The starting design was a 72-residue minibinder that laid two helices against a bacterial acetyltransferase.

Target sequence: MQFVHCTYEKHGEAILAIFNDAILNTTALYEYQPRTMDIMQTWFATKTANQFPVIGIENDAGELMGFASYGTFRAWAAFKYSVEHSVYIHPQHQGKGLGRKLMEALIEAAREQNYHVLVGGIDSTNTGSIALHKKLGFEYSGTIKQAAYKFERWLDLDFYQLILDTPAQPVSG

Starting binder sequence: SSELEQRYIDLVETARKVLKINFSVIDRLAKKADGNPQAQSDLAMAIAFFEEAVTQLARRFRDLDREIARAQ

Computed backbone of the complex, before any changes:
Amino acid sequence: MQFVHCTYEKHGEAILAIFNDAILNTTALYEYQPRTMDIMQTWFATKTANQFPVIGIENDAGELMGFASYGTFRAWAAFKYSVEHSVYIHPQHQGKGLGRKLMEALIEAAREQNYHVLVGGIDSTNTGSIALHKKLGFEYSGTIKQAAYKFERWLDLDFYQLILDTPAQPVSG
Amino acid sequence: SSELEQRYIDLVETARKVLKINFSVIDRLAKKADGNPQAQSDLAMAIAFFEEAVTQLARRFRDLDREIARAQ
């Protein structure tokens, strides 16, 4: 297996399929309708604009097994050192420790880009993701109760954060 | 310096490409949106991605302006 930097041209369809499984079958994405390839174009354009990585793992056959990325946490200027991350594993490749590998790579990318905080919002019932984040050193930051509605139920959103020692010299402005 | 000037030029090119893609997708989705819930959902999401891209491009220009000022 190999780490890759995902691109729209090579990985757009594979990422779309992973997103749509998460949308239709899980609480990892708080959307109701599946996405289309048009959305993948703009999603990747946004990553380019922000210089946000899309880090994937491919098997030896070149199939995308999973990916991780981060995006804007809050748009206001004072939040420039904070990002919100996510990690997605292809349903057929779960249970192989790929989430940890992807998140470790993503954390290092965030450190290299001088981010200070990674924030993850996790469904409170997703014990596997919570356990993964705790193993990676994330700490519980709070719960926003009943913040989302999906699958005919109210969902509690748990926040976990990792605070990095970067940047060494943060600036105002 | 010529390095900072080139970085500014490159950022302008990046901004032009990113904005062109976003407007093209939004325009295409807007034309499909009447009576089409999938296109309506995609349009809302595309607008959200556009807002994020613009915000970060603006930040990158401000950061580069600060670097140029410090180099003088």
């Amino acid at each position: 297996m190999q780490f890759v930097h995902c691109t729209y041209e090579k990985h757009g369809e594979a990422i779309l399929a992973i997103f749509n499984d998460a949308i239709l079958n899980t609480t990892a994405l708080y959307e109701y309708q599946p996405r289309t390839m048009d959305i993948m174009q703009t999603w990747f354009a946004t990553k380019t604009a922000n210089q946000f990585p899309v880090i994937g793992i491919e098997n030896d056959a070149g199939e995308l097994m999973g990916f991780a990325s981060y995006g804007t946490f809050r748009a206001w200027a004072a939040f420039k050192y904070s990002v919100e991350h996510s990690v997605y594993i292809h349903p057929q490749h779960q249970g192989k420790g790929l989430g940890r590998k992807l998140m470790e790579a993503l954390i290092e990318a965030a450190r290299e880009q001088n981010y200070h905080v990674l924030v993850g919002g996790i469904d409170s019932t997703n014990t596997g993701s919570i356990a993964l984040h705790k193993k990676l050193g994330f700490e519980y930051s709070g719960t926003i109760k009943q913040a989302a509605y999906k699958f005919e139920r109210w969902l509690d959103l748990d926040f976990y954060q990792l605070i990095l020692d970067t940047p060494a010299q943060p600036v105002s402005g | 310096s010529s390095e900072l000037e080139q970085r500014y030029i490159d950022l302008v090119e990046t901004a032009r490409k990113v904005l062109k893609i976003n407007f093209s997708v939004i325009d295409r989705l807007a034309k499909k949106a009447d009576g089409n819930p999938q296109a309506q959902s995609d349009l809302a999401m595309a607008i959200a991605f556009f807002e994020e891209a613009v915000t970060q491009l603006a930040r990158r220009f401000r950061d580069l302006d600060r670097e140029i000022a410090r180099a003088q």

The binding effects described here come from predictions of structure, and neither structures nor outcomes were measured.

Both binder helices lay along a target helix running from Asp38 to Asn50. From the binder's first helix, Val18, Ile21 and Val25 supplied nonpolar contacts, while Arg28 and Lys32 formed salt bridges with target Asp38. From its second, Met45, Phe49 and Leu57 rested against the same target helix, and Glu52 hydrogen-bonded to target Thr72 in a nearby loop. Each subsequent design was made from, and compared with, the best so far, called the incumbent.

## Design 1: I47L

The substitution I47L left the ranking essentially unchanged. Neither isoleucine nor leucine at this position in the binder's second helix made steady contact with the target, and the starting design remained the incumbent.

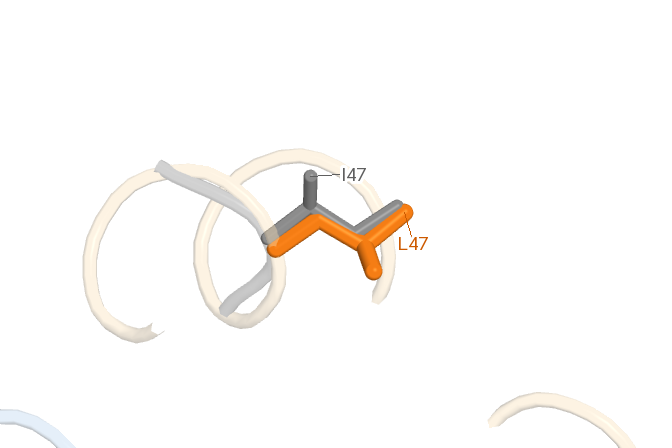
I47L, with no target residue near enough to draw; close-ups show the old side chain in gray, the new in orange and target residues in blue. Each close-up shows one of several predicted models, with close polar atoms joined by dashes; a bond that most other predictions lack is treated as absent in the text.

## Design 2: D42Q and F49L

With D42Q and F49L together, predicted affinity was higher. Binder Asp42 had hydrogen-bonded to target Thr36 and touched Ile39, whereas the neutral Gln42 lay against target Arg35 and Ile39. Binder Leu49 kept the phenylalanine's packing against target Thr42 and Trp43 and extended it to Ile39 and Thr46. A flexible aliphatic side chain may have suited this patch, but neither substitution was tested alone. Both passed into the new incumbent.

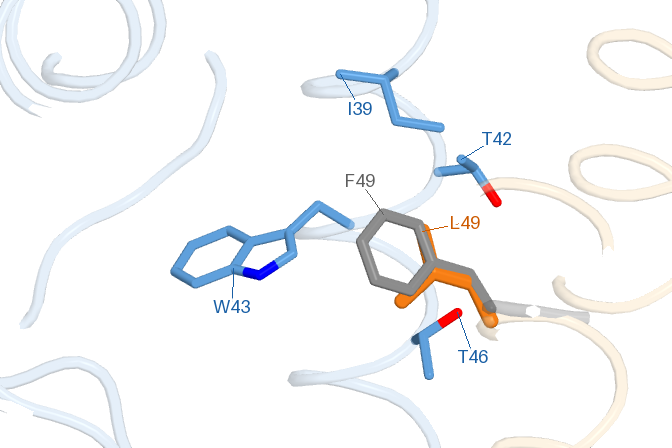
F49L beside target Ile39, Thr42, Trp43 and Thr46.

## Design 3: N22F

The design carrying N22F outperformed the incumbent in silico. In the binder's first helix, Asn22 had hydrogen-bonded to target Thr42, whereas Phe22 packed against both Thr42 and Ala45. Threonine and alanine each offer a methyl group, and covering these with a ring was probably worth more than the lost bond. Phe22 was carried forward.

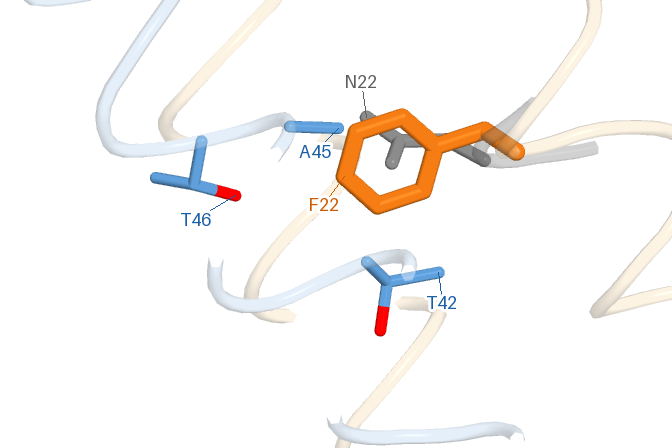
N22F with target Thr42, Ala45 and Thr46.

## Design 4: F22Y

F22Y ranked far worse. Binder Tyr22 kept the ring's packing and added hydrogen bonds to target Thr46 and the backbone of Thr42. Elsewhere, however, binder Glu52 lost its bond to the backbone of target Thr72, and binder Arg60 its bond to target Gln51. Accommodating the hydroxyl may have disturbed the fit, a reminder that new hydrogen bonds need not be a net gain. Phe22 stayed.

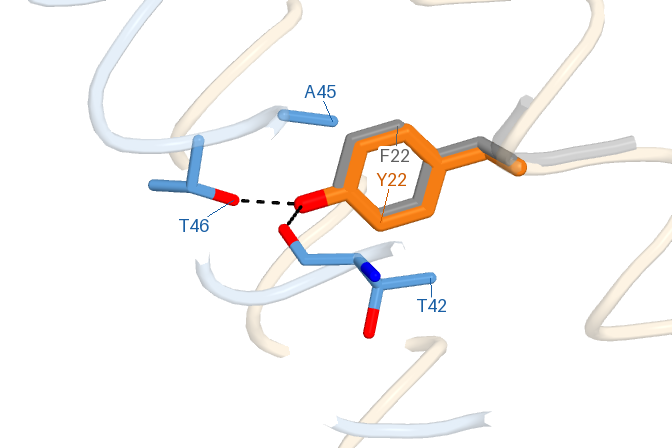
F22Y with target Thr42, Ala45 and Thr46.

## Design 5: I21V and R60F

Combining I21V with R60F lowered predicted affinity. Binder Val21 touched the same target residues as the larger isoleucine: Gln41, Thr42 and Ala45. Binder Phe60 lay against target Asn50 and Gln51 but could not reproduce arginine's hydrogen bonds to Gln51 and the backbone of Ala49. Those bonds were the more visible loss, although the two effects could not be separated. Neither substitution was kept.

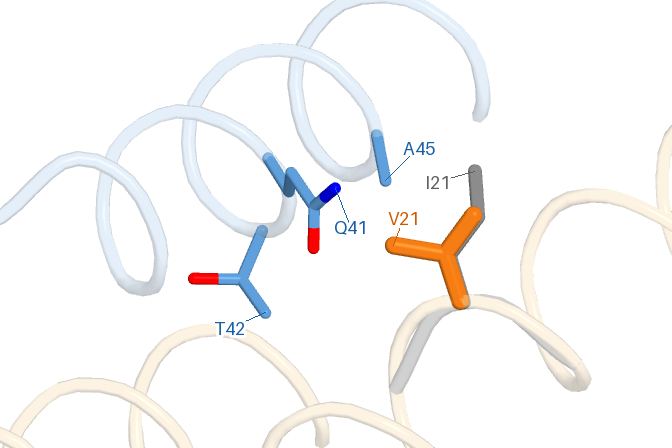
I21V facing target Gln41, Thr42 and Ala45.

## Design 6: E52H

The modelled interface deteriorated with E52H. Binder Glu52 had rested against target Thr46 and hydrogen-bonded to both the side chain and backbone of Thr72, while histidine only grazed the site. Its shorter, stiffer side chain apparently could not stand in for the carboxylate, and Glu52 was retained.

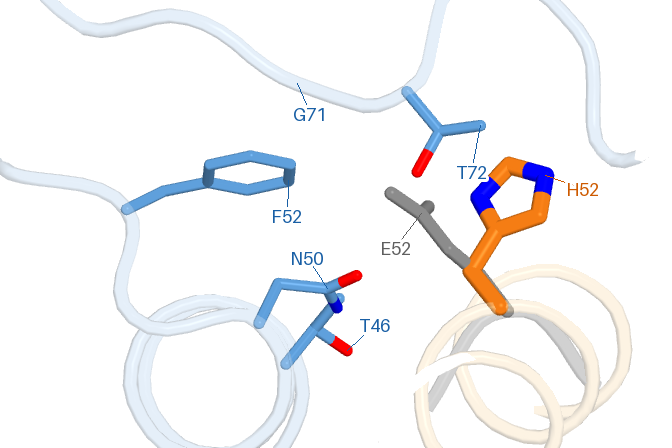
E52H among target Thr46, Asn50, Phe52, Gly71 and Thr72.

## Design 7: R66Y

R66Y made no appreciable difference in silico. Binder Arg66 had hydrogen-bonded to the backbone of Gly173, the target's last residue, and tyrosine found no lasting contact. Chain ends are often mobile, which may explain why the bond seemed dispensable. The incumbent stood.

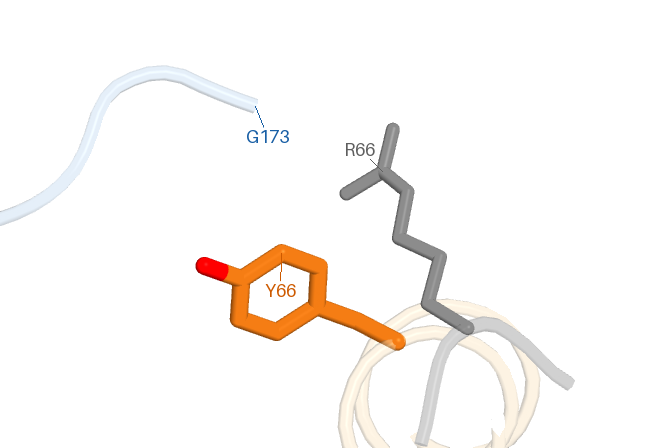
R66Y near target Gly173.

## Design 8: L57N

With L57N, the binder was predicted to bind far more weakly. Binder Leu57 had covered target Ala49, whereas asparagine merely brushed Asn50. Binder Arg60 also shifted its hydrogen bond from the backbone of target Ala49 to that of Asn50. A polar amide was probably a poor partner for alanine's methyl group, and the substitution was discarded.

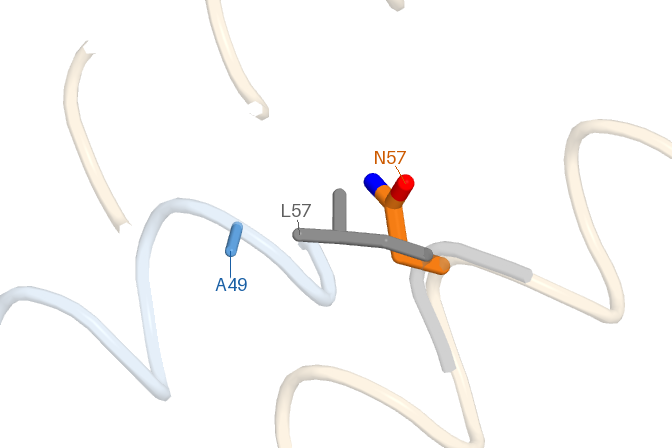
L57N opposite target Ala49.

## Design 9: F22N and K32D

The pair F22N and K32D underperformed in silico. Back at binder position 22, asparagine touched target Thr42 but no longer Ala45, undoing the change made in design 3. Binder Asp32 gave up lysine's salt bridge with target Asp38 and brought a like charge to that region. Both plausibly contributed, though the cost of K32D alone remained unknown. The incumbent was unchanged.

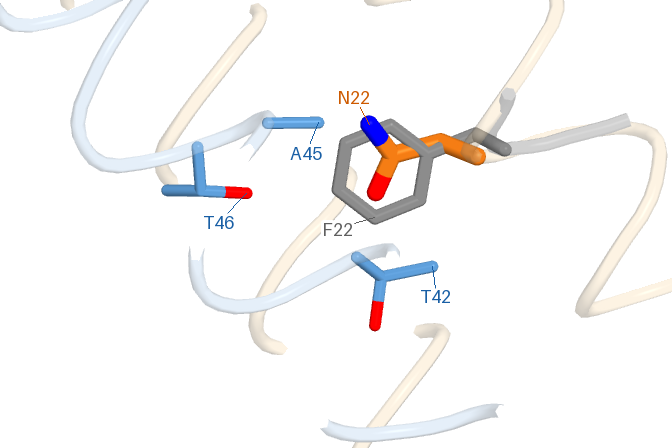
F22N with target Thr42, Ala45 and Thr46.

## Design 10: A53Q

A53Q ranked worse. Binder Ala53 had sat in light contact with target Thr46, Ala49 and Asn50, and glutamine gained a hydrogen bond to Asn50. Meanwhile, binder Phe22 lost contact with target Ala45, and binder Leu49 lost its packing against target Thr42 and its backbone bond to Thr46. The longer side chain may have crowded the helices apart, and alanine stayed.

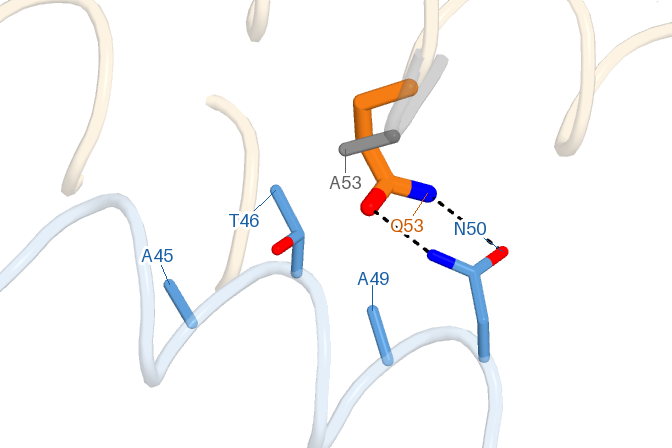
A53Q beside target Ala45, Thr46, Ala49 and Asn50.

## Design 11: E52R

Predicted affinity was lower with E52R. Binder Arg52 made only glancing contact with target Thr46 and Asn50, and the bonds to Thr72 disappeared. Together with the histidine result, this suggested that the site preferred a well-placed hydrogen-bond acceptor, which length alone could not replace. Glu52 was again retained.

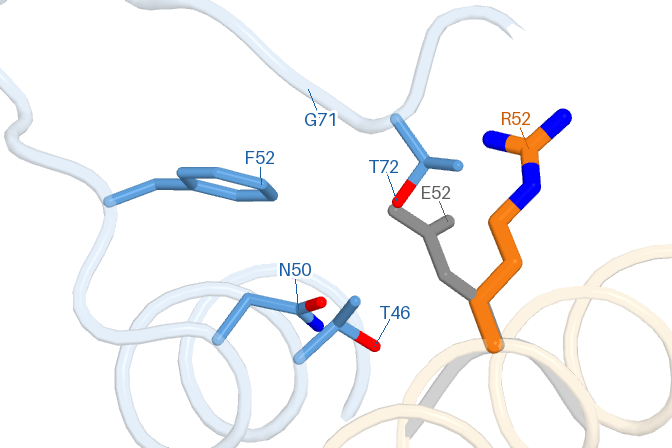
E52R among target Thr46, Asn50, Phe52, Gly71 and Thr72.

## Design 12: Q56G

The modelled interface improved greatly with Q56G. Binder Gln56 had packed against target Ala49 and Asn50, which glycine scarcely reached. Its neighbours gained instead: binder Ala53 now packed against target Thr46, and the backbone of binder Glu52 hydrogen-bonded to target Asn50. Removing the side chain probably let the helix settle closer, outweighing glycine's usual cost to helix stability. This design became the incumbent.

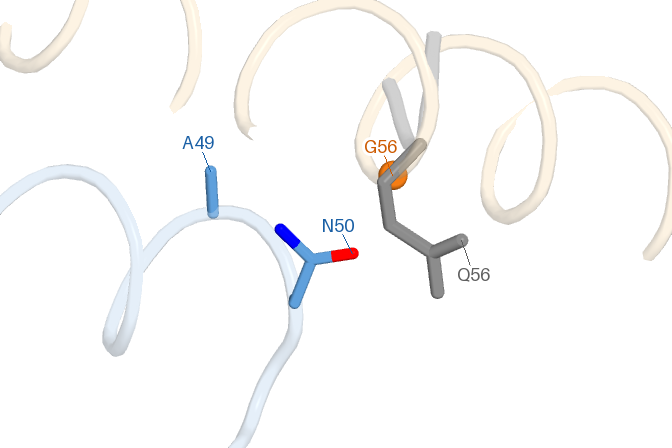
Q56G facing target Ala49 and Asn50.

## Design 13: T14L

T14L ranked level with the incumbent. Binder Leu14 packed against target Thr48, which threonine had only skimmed, but binder Phe22 lost contact with target Ala45. The gain and loss may have cancelled, and the substitution was not adopted.

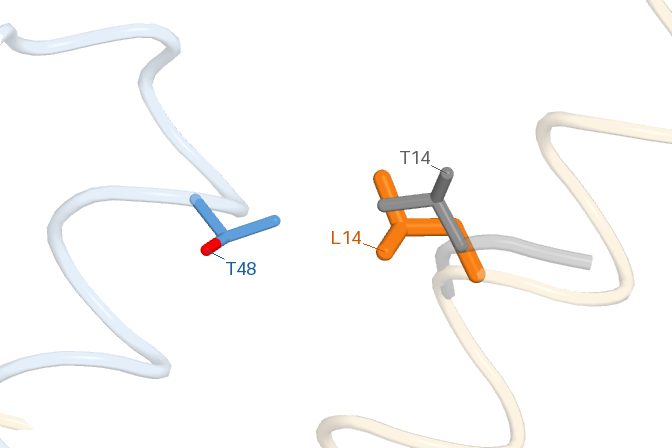
T14L next to target Thr48.

## Design 14: S41D

Predicted affinity held steady with S41D. Binder Ser41 had rested against target Gln33, and aspartate made only faint contact with it. This loop contact seemed to matter little, and serine stayed.

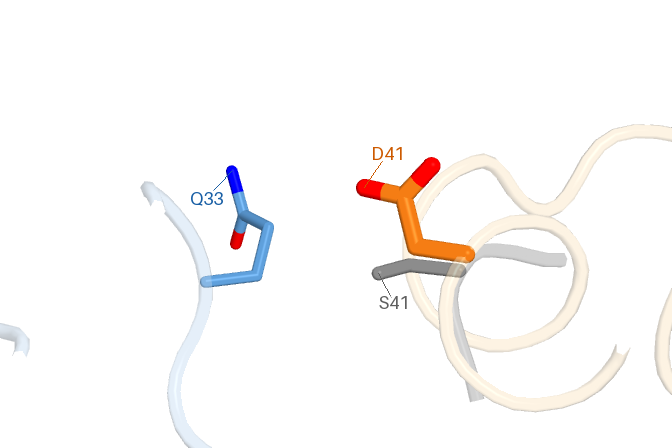
S41D next to target Gln33.

## Design 15: R7K

R7K performed much like the incumbent in silico. It preserved the positive charge early in the binder's first helix, where neither side chain consistently met the target, and was not carried forward.

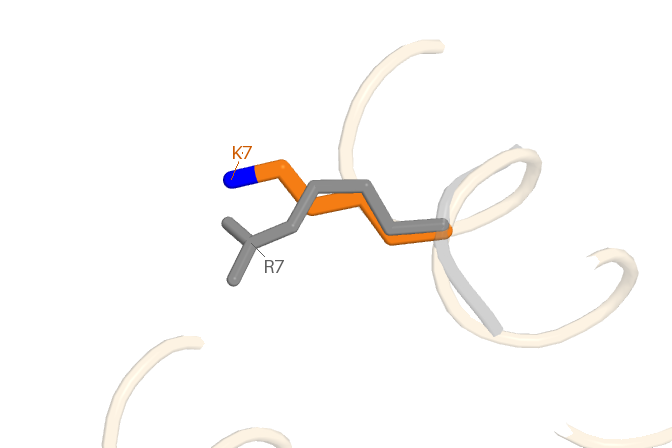
R7K, with no target residue close enough to show.

## Design 16: R66E

The charge reversal R66E left the ranking about the same. Like tyrosine before it, binder Glu66 lost the bond to target Gly173 and found no replacement, reinforcing the inference that this contact contributed little. The incumbent kept Arg66.

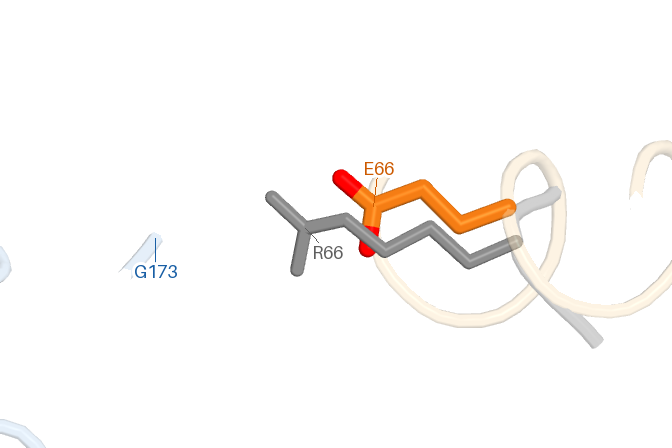
R66E near target Gly173.

## Design 17: L49W

With L49W, the binder was predicted to bind about as tightly as before. Binder Trp49 kept leucine's contacts with target Ile39, Thr42 and Trp43 and its backbone bond to Thr46, but packed against Arg35 in place of Thr46. Binder Met45 lost contact with target Arg35, and binder Ala53 with target Thr46. The larger ring seemed only to redistribute the packing, and Leu49 remained.

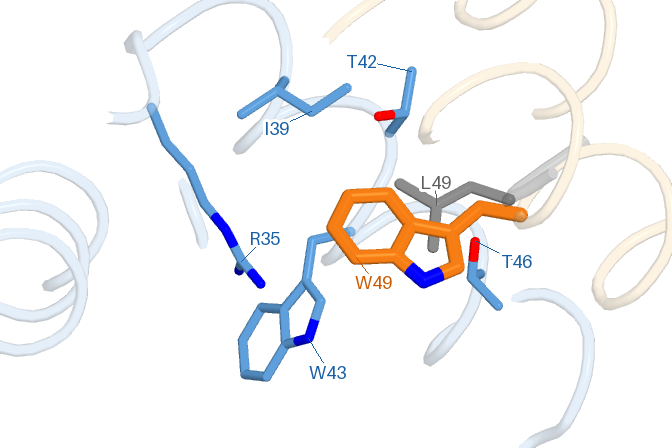
L49W among target Arg35, Ile39, Thr42, Trp43 and Thr46.

## What the target wants from a binder

Design 12 was the best overall. Carrying N22F, D42Q, F49L and Q56G, it ranked far better than the start, and its interface was predicted with confidence.

Final binder sequence: SSELEQRYIDLVETARKVLKIFFSVIDRLAKKADGNPQAQSQLAMAIALFEEAVTGLARRFRDLDREIARAQ

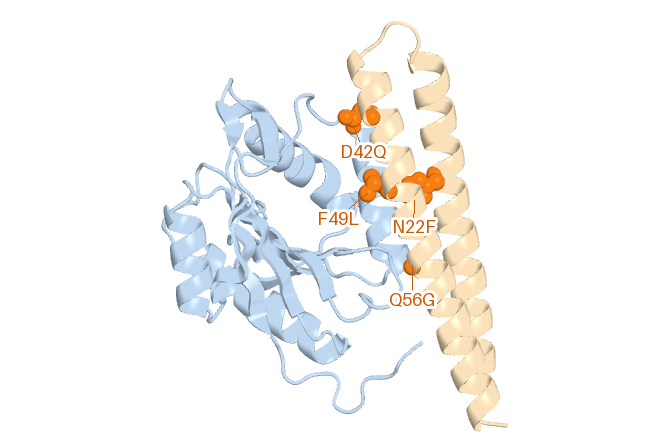
The final complex, with the target in pale blue, the binder in pale orange and side chains that differ from the start as orange spheres.

The predictions favored nonpolar cover for the target helix, especially binder Phe22 over target Thr42 and Ala45, and binder Leu57 over target Ala49. Binder position 49 accepted leucine or tryptophan against target Ile39 and Trp43. Near target Ala49 and Asn50, small residues were preferred, with alanine at binder position 53 and glycine at 56.

Among polar contacts, the best supported was binder Glu52 bonding to target Thr72. Binder Lys32, paired with target Asp38, and binder Arg60, bonded to the backbone near the target helix's end, also looked worth keeping, although each was changed only alongside another substitution. Binder positions 7, 14, 41, 47 and 66 tolerated the substitutions tried.

The predictions argued against polar groups at binder positions 22 and 57, glutamine's bulk at 53 and 56, and histidine or arginine at 52. Along this target helix, they favored a close, nonpolar fit over additional side-chain hydrogen bonds.